# Mutating a minibinder against a Haemophilus influenzae RCK domain

Target, the RCK C-terminal domain of the putative transport protein CGSHiEE_03135: RFNAESSQDKESLHNISLKVTNQNLDGLTLIQIPGFSDEEVVCSRLKRDDMEIVPKASTEIRTNDILQLVGDDNSLAKMRLIIGY

Starting minibinder, 94 residues: SLEEQVEIVKITFEILRIKLKKKGGEGKELAKELKEIEKAVVKSVDDYDKLEKEVKIATDKLDIIKAKYPDLEETIDDLKKQLKMLLEKKKEQQ

Predicted complex (target, then binder):
Amino acid sequence: RFNAESSQDKESLHNISLKVTNQNLDGLTLIQIPGFSDEEVVCSRLKRDDMEIVPKASTEIRTNDILQLVGDDNSLAKMRLIIGY
Amino acid sequence: SLEEQVEIVKITFEILRIKLKKKGGEGKELAKELKEIEKAVVKSVDDYDKLEKEVKIATDKLDIIKAKYPDLEETIDDLKKQLKMLLEKKKEQQ
């Protein structure tokens, strides 16, 4: 009655830090970042000018912010293209 | 990679549409036009000659939008750059 077959997709959550180098994102909020809500990624910390800010969906993003993101490999790879290319 | 460049182009189109929708009115209609142009570019990636034509159409439209909304110049110029890079990567693949 227990699942003998494992579903592994959701078990591989990773934590990465990305610097916002895509200047086109400057002034958008976290929730406005293309694909952010769809990719099931969480921003757990934001570092700006050596200060940490507790991020919210409405937090405005600036170039050079460092975002700490949690998500699976596929989601984080997409976020890397959007945020840090 | 060509696949990554396609994604960057799609992302940059989306960002520009967001900024245009914030302008309201005519900006919303231009965002719809850009969505159709994006689709045509993505559809044409398999054929360099078709892609070149679609990139030209996109670039011409972006120049019109830049004239209307000079404050979007940075995003528009970046999208034009990304479209040019898409053509270059397709040419290298062939």

The site on the target combined nonpolar side chains (Leu25, Leu81 and Ile82 in helices, Leu28 and Pro34 in loops) with hydrogen-bonding ones (Asn22, Gln23, Asn24, Gln32 and Tyr85). Below, target residues are always identified as such, and all others belong to the binder.

The starting design met this site with helices 1 and 4. Along helix 1, Ile8 lay against target Tyr85, Ile11 against target Leu81 and Ile82, Glu14 against target Pro34, and Ile15 against target Asn24, Leu25 and Pro34. Lys19 donated a hydrogen bond to the backbone of target Asn24. From helix 4, Thr75 hydrogen-bonded to target Asn24, and Asp78 to target Asn24 and Tyr85.

All structures and binding outcomes here were estimated by computation, and none was measured. Each trial was built on and compared with the current lead, initially the starting design.

## Trial 1: Asp78→Asn

For binding to the target, Asp78→Asn was predicted to be detrimental. The aspartate had hydrogen-bonded to target Asn24 and Tyr85, but with asparagine the binder could not be placed reliably. Asparagine is similar in size, yet loses the charge and trades an acceptor oxygen for a donor group, so the carboxylate itself may have mattered. The mutation was dropped.

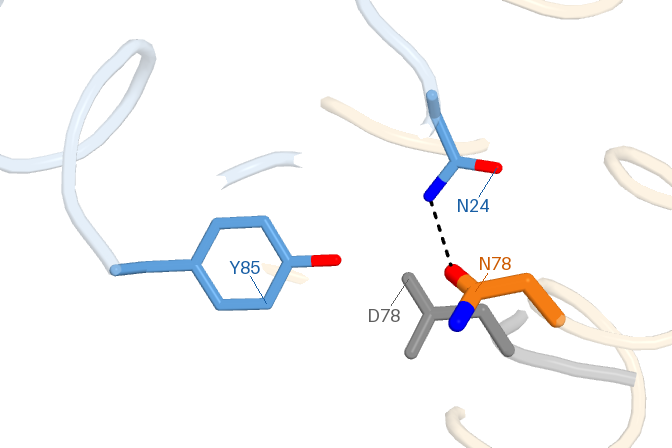
Asp78→Asn beside target Asn24 and Tyr85, with the old side chain gray, the new one orange and target residues blue. Dashes in these pictures mark polar contacts in a single prediction; only those that persist from model to model count as bonds in the text.

## Trial 2: Glu14→Gln and Glu33→Gln

With Glu14→Gln and Glu33→Gln in place, predicted binding stayed about level. Residue 14 still rested on target Pro34, and residue 33 had no lasting target contact in either form. Elsewhere, Thr12 gained a hydrogen bond to target Tyr85 and Ile18 reached target Pro34. Neither negative charge appeared essential, and the current lead was unchanged.

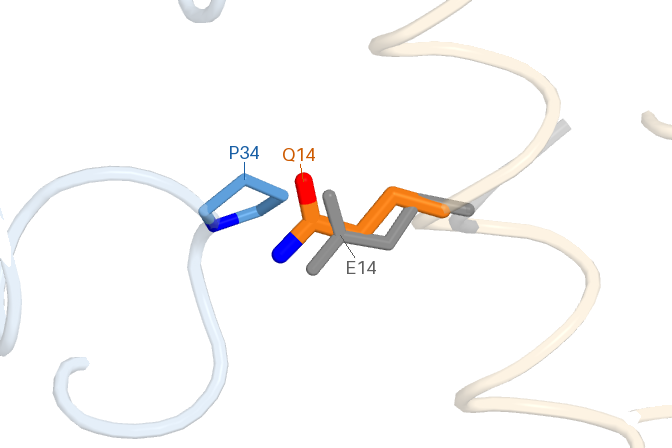
Glu14→Gln next to target Pro34.

## Trial 3: Glu14→Phe and Lys22→Ser

Glu14→Phe and Lys22→Ser yielded a binder modelled as roughly equivalent to the current lead. The ring met target Pro34 as glutamate had, while Ile15 lost that contact and Thr12 gained a hydrogen bond to target Tyr85. Serine gave up the lysine's faint contact with target Leu28 and Gln32. Extra nonpolar bulk at 14 seemed to offer little, and neither mutation was kept.

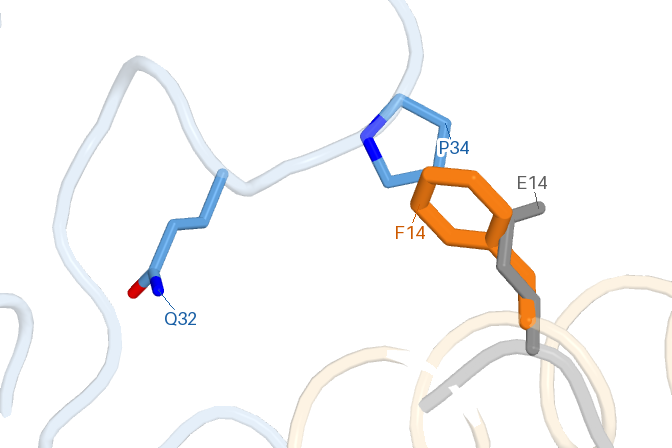
Glu14→Phe with target Gln32 and Pro34.

## Trial 4: Glu7→Ile and Thr12→Leu

The computed change in binding for Glu7→Ile with Thr12→Leu was an increase. Glu7 had only grazed target Leu81, as Thr12 had target Asn24 and Tyr85. Both replacements settled against those same partners, plausibly burying more nonpolar surface along helix 1. Their separate contributions were unresolved, and both entered the current lead.

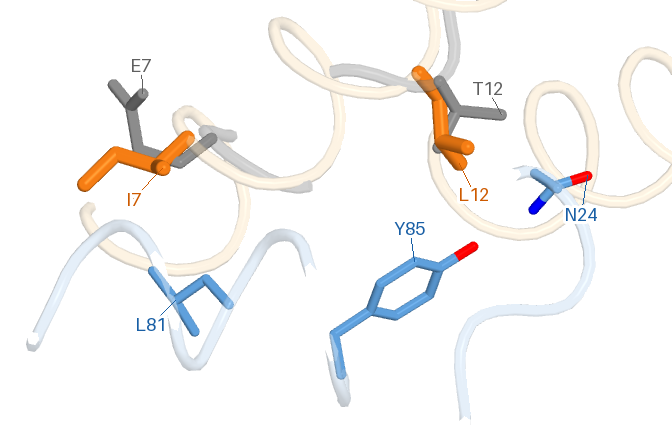
Thr12→Leu and Glu7→Ile with target Asn24, Leu81 and Tyr85.

## Trial 5: Lys22→Met and Asp78→His

Lys22→Met and Asp78→His rendered the design a weaker predicted binder. In the current lead, Lys22 hydrogen-bonded to target Gln32, and Asp78 to target Asn24 and Tyr85. The variant gave no dependable bound structure. Loss of the carboxylate was a likely cause given trial 1, though methionine may have contributed. Both mutations were discarded.

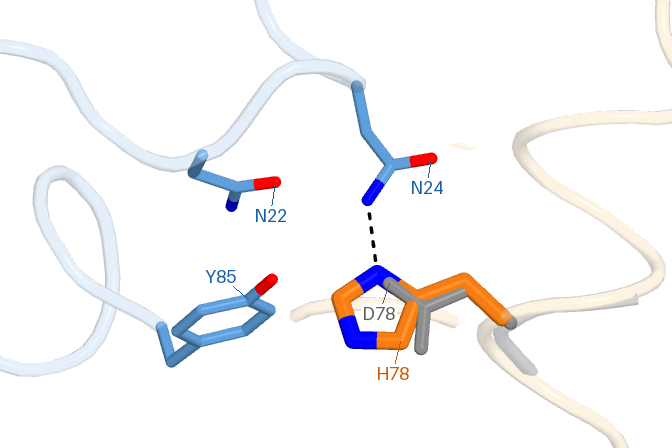
Asp78→His with target Asn22, Asn24 and Tyr85.

## Trial 6: Ile18→Thr and Glu74→Phe

For predicted binding, Ile18→Thr with Glu74→Phe was beneficial. Threonine preserved the contact that isoleucine had made with target Gln32. On helix 4, Glu74 had scarcely reached target Gln23 and Asn24, whereas phenylalanine lay against both. An aromatic face can cover flat amide groups, which suggested an explanation, although this trial did not separate the mutations. Both were carried forward.

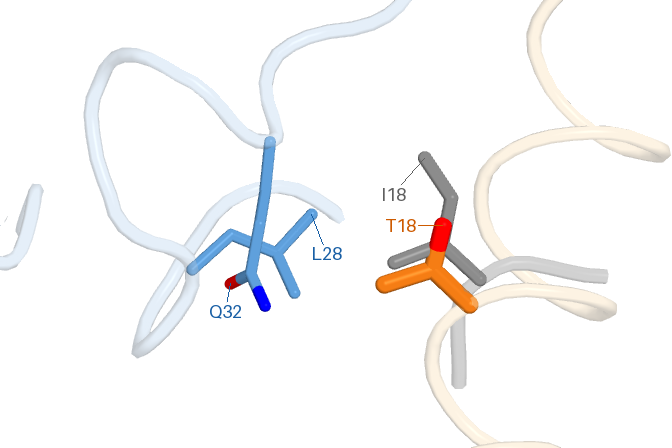
Ile18→Thr near target Leu28 and Gln32.

## Trial 7: Phe74→Ser

With Phe74→Ser in place, modelled binding fell. Serine lost target Gln23 and only brushed target Asn24, probably being too short to replace the ring. Helix 1 gained some contacts, but Ile7 and Ile11 left target Leu81, and Ile15 left target Pro34. The current lead retained Phe74.

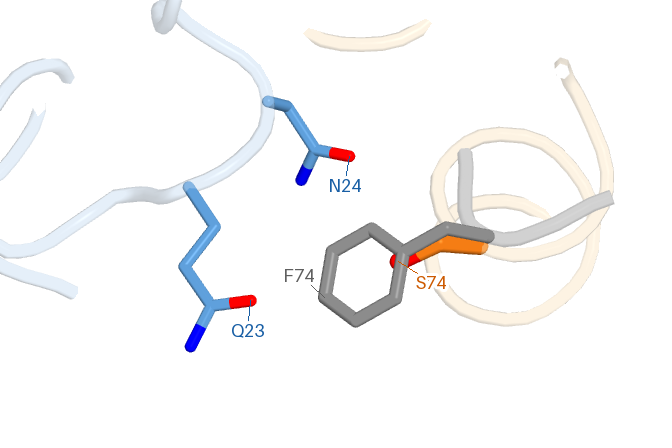
Phe74→Ser beside target Gln23 and Asn24.

## Trial 8: Phe74→Lys and Asp78→Gln

Phe74→Lys and Asp78→Gln, applied together, yielded a far looser predicted binder. They removed both the ring covering target Gln23 and Asn24 and the carboxylate bonded to the latter. No trustworthy complex emerged, so the new contacts were unknown, but the pair may have undone much of the hold of helix 4. Neither was kept.

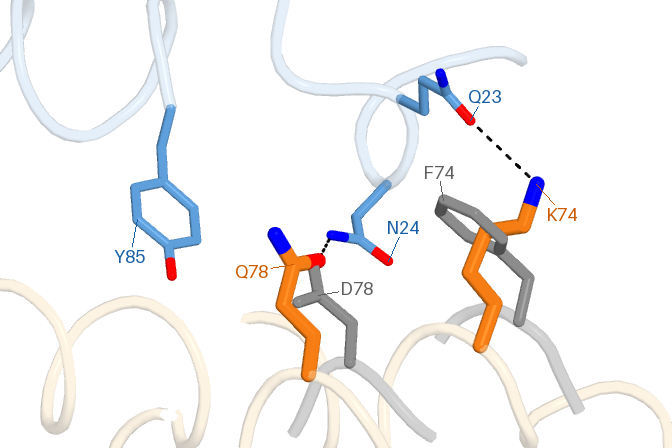
Asp78→Gln and Phe74→Lys with target Gln23, Asn24 and Tyr85.

## Trial 9: Ile11→Ala

For Ile11→Ala, the computed change in binding was a large increase. Isoleucine had touched target Pro34, Leu81 and Ile82. Alanine kept target Pro34 and Ile82, and Ile7 now reached target Ile82 as well. A methyl group may have let helix 1 seat more comfortably, and alanine also favors helices more than β-branched isoleucine does. The mutation joined the current lead.

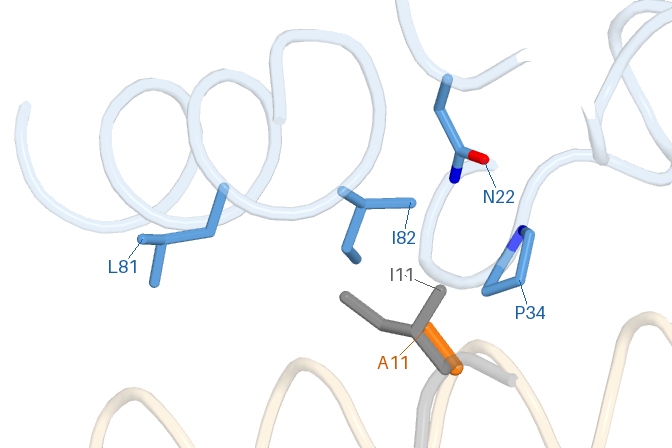
Ile11→Ala among target Asn22, Pro34, Leu81 and Ile82.

## Trial 10: Ala11→Trp and Lys22→Thr

Ala11→Trp and Lys22→Thr made the binder much less potent in the prediction. Tryptophan added target Asn22, Leu25 and Tyr85 to alanine's partners, but Ile7 lost target Ile82, and Ile8 and Leu12 lost target Tyr85. Threonine shed only marginal contacts with target Gly27, Leu28 and Gln32. The indole probably made its contacts at its neighbors' expense, though its effect was not isolated. The pair was rejected.

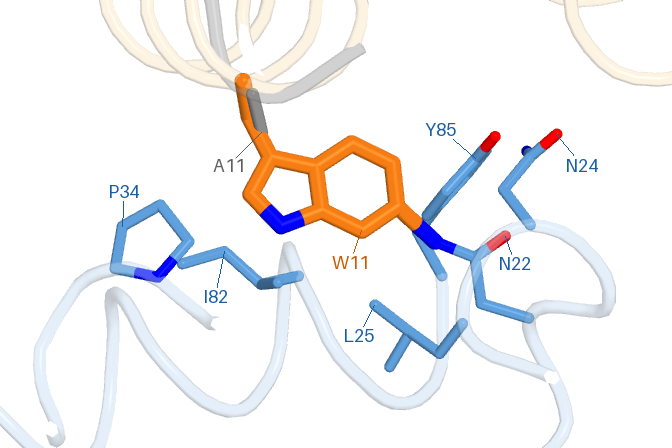
Ala11→Trp among target Asn22, Asn24, Leu25, Pro34, Ile82 and Tyr85.

## Trial 11: Ile8→Asp and Leu12→Met

Ile8→Asp with Leu12→Met was predicted to be highly detrimental to binding. Both original side chains had leaned on target Tyr85, and Leu12 also on target Asn24. The variant's placement was too uncertain to read. Burying a charge beside the tyrosine ring could have been costly, as could the greater flexibility of methionine. The current lead stood.

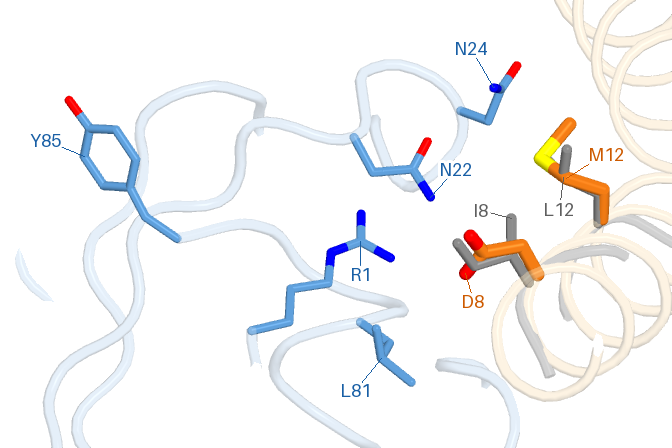
Leu12→Met and Ile8→Asp with target Arg1, Asn22, Asn24, Leu81 and Tyr85.

## Trial 12: Ala11→Leu

With Ala11→Leu in place, computed binding fell sharply. Leucine touched target Pro34 and Ile82 just as alanine had, but contacts disappeared along the helix: Glu4 with target Leu81, Ile7 with target Ile82, and Ile15 with target Leu28. Since leucine forms helices readily, this pointed to bulk as the main problem at position 11. Alanine stayed.

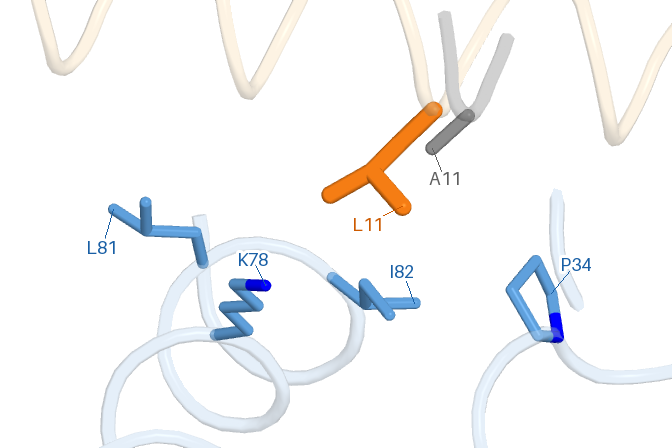
Ala11→Leu with target Pro34, Lys78, Leu81 and Ile82.

## Trial 13: Asp78→Asn

Asp78→Asn, now applied to the updated lead, yielded a looser predicted binder. Asparagine lost both of the aspartate's hydrogen bonds and merely skimmed target Asn24. Ile8 and Leu12 also came away from target Tyr85, suggesting that the carboxylate helped position that ring for helix 1. A new bond from Lys22 to the backbone of target Gly27 apparently did not compensate, and Asp78 was retained.

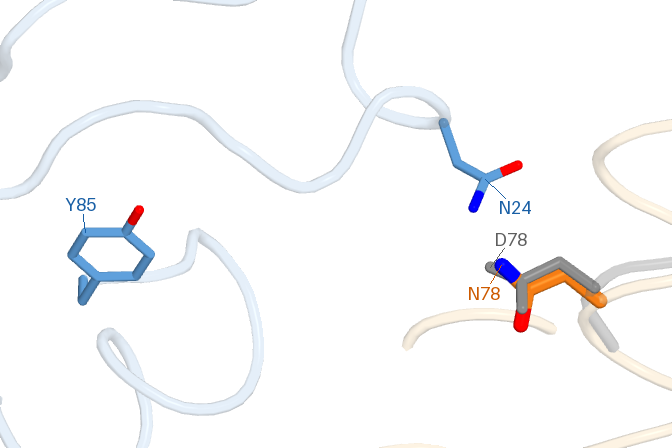
Asp78→Asn with target Asn24 and Tyr85.

## Trial 14: Leu12→Ser and Lys19→Phe

The modelled change in binding for Leu12→Ser with Lys19→Phe was a large decrease. Serine exchanged leucine's packing against target Asn24 and Tyr85 for a hydrogen bond to that tyrosine. Phenylalanine still met target Leu28 but could not supply lysine's bond to the backbone of target Asn24. Among other shifts, Ile7 lost target Ile82. Either mutation could have been responsible, and both were dropped.

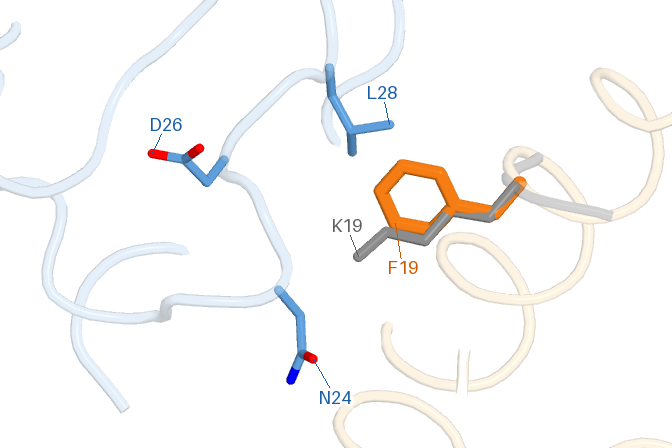
Lys19→Phe near target Asn24, Asp26 and Leu28.

## Trial 15: Leu12→Tyr and Phe74→Tyr

Leu12→Tyr and Phe74→Tyr left the binder with lower expected affinity. Tyr74 kept the ring's contacts and added a hydrogen bond to target Gln23. Tyr12 bonded to target Asn22 but gave up leucine's packing, while Ile8 and Asp78 lost target Tyr85 and Ile7 lost target Ile82. These losses seemed to outweigh the new bonds, though neither tyrosine was tested alone. Neither was adopted.

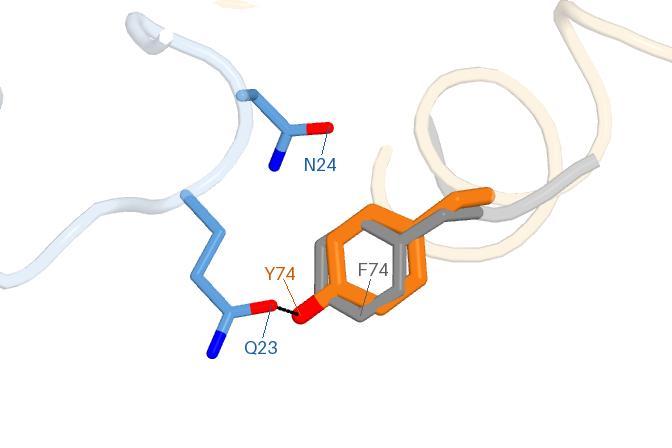
Phe74→Tyr beside target Gln23 and Asn24.

## Trial 16: Ala11→Ser and Asp47→Asn

For predicted binding, Ala11→Ser with Asp47→Asn was essentially neutral. Serine sat against target Pro34 and Ile82 as alanine had, and loop residue 47 made no persistent target contact before or after. Tolerance of a hydroxyl suggested that small size mattered more than strict hydrophobicity at position 11. The current lead was unchanged.

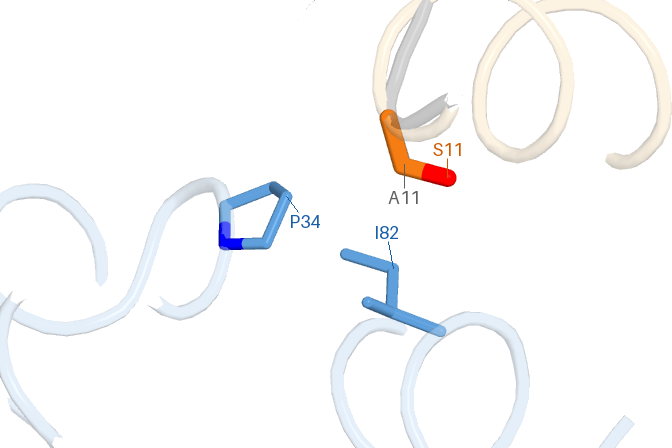
Ala11→Ser with target Pro34 and Ile82.

## Trial 17: Phe74→Leu

With Phe74→Leu in place, predicted binding fell. Leucine made only glancing contact with target Gln23 and Asn24, and no other contacts changed. Hydrophobicity alone therefore seemed insufficient, perhaps because a branched aliphatic group lacked the reach and flat face to cover those amides. Phe74 stayed.

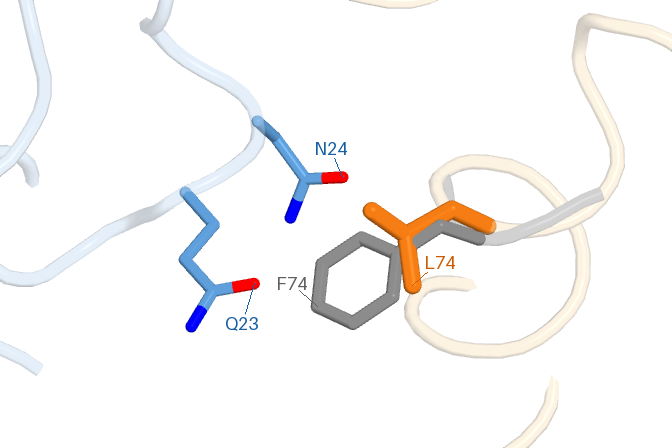
Phe74→Leu beside target Gln23 and Asn24.

## Trial 18: Phe74→Gln

Phe74→Gln yielded a binder computed to be about equal to the current lead. Glutamine replaced the ring's packing with a hydrogen bond to target Gln23. Thr18 gained target Leu28 and Lys22 bonded to the backbone of target Gly27, while Asp78 lost its bond to target Tyr85. Amide pairing may have offered another way to engage this polar patch, but the mutation was not carried forward.

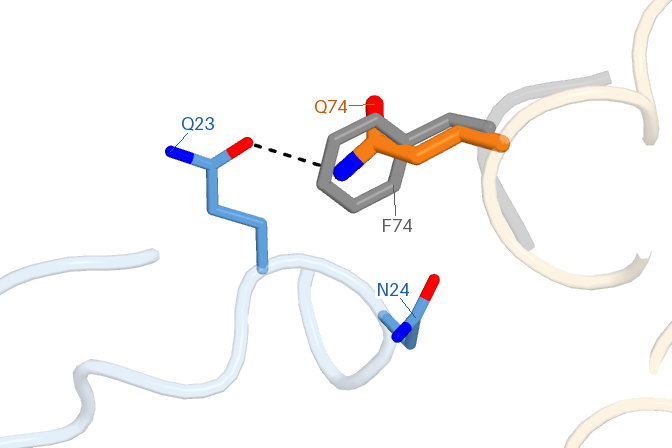
Phe74→Gln beside target Gln23 and Asn24.

## The final design

The best design overall came from trial 9: SLEEQVIIVKALFEILRTKLKKKGGEGKELAKELKEIEKAVVKSVDDYDKLEKEVKIATDKLDIIKAKYPDLEFTIDDLKKQLKMLLEKKKEQQ

It carried Glu7→Ile, Ile11→Ala, Thr12→Leu, Ile18→Thr and Glu74→Phe. It was predicted to bind far better than the starting design, and its interface was modelled with confidence.

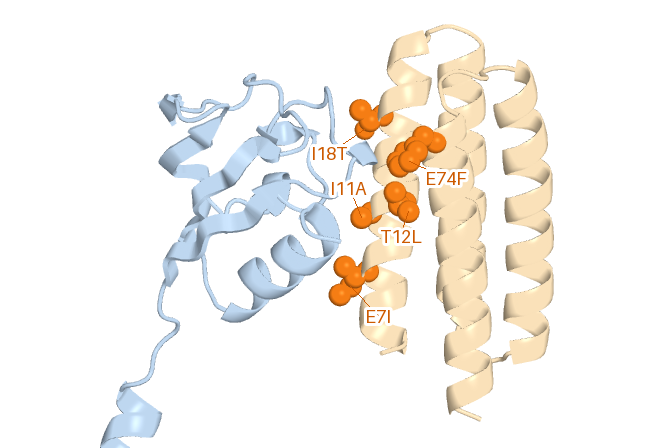
The final complex, with the target pale blue, the binder pale orange and side chains that differ from the start as orange spheres.

## What this target wants from a binder

The predictions favored a largely nonpolar face on helix 1: Ile7 against target Lys78, Leu81 and Ile82, Ile8 and Leu12 around target Tyr85, and Ile15 over target Asn24, Leu25, Leu28 and Pro34. Within that face, they favored a small residue at position 11, opposite target Pro34 and Ile82. Alanine gave the clearest predicted gain, and serine appeared comparable.

They also favored hydrogen bonds to target Asn24 from Lys19, Thr75 and Asp78. The evidence was strongest for Asp78, which also bonded to target Tyr85, since every variant lacking it fared worse. Thr75, like Ile15, was never varied. Position 74 was best served by a side chain able to engage target Gln23, either phenylalanine by packing or glutamine by hydrogen bonding. Positions 14 and 22 appeared tolerant.

The predictions disfavored bulk at 11, loss of the carboxylate at 78, and serine or leucine at 74. Paired mutations also cautioned, less conclusively, against charge at 8, polar replacements at 12 and loss of the donor at 19. An added contact or hydrogen bond was a poor guide by itself, and the favored side chains were generally those that let their neighbors stay seated on the target.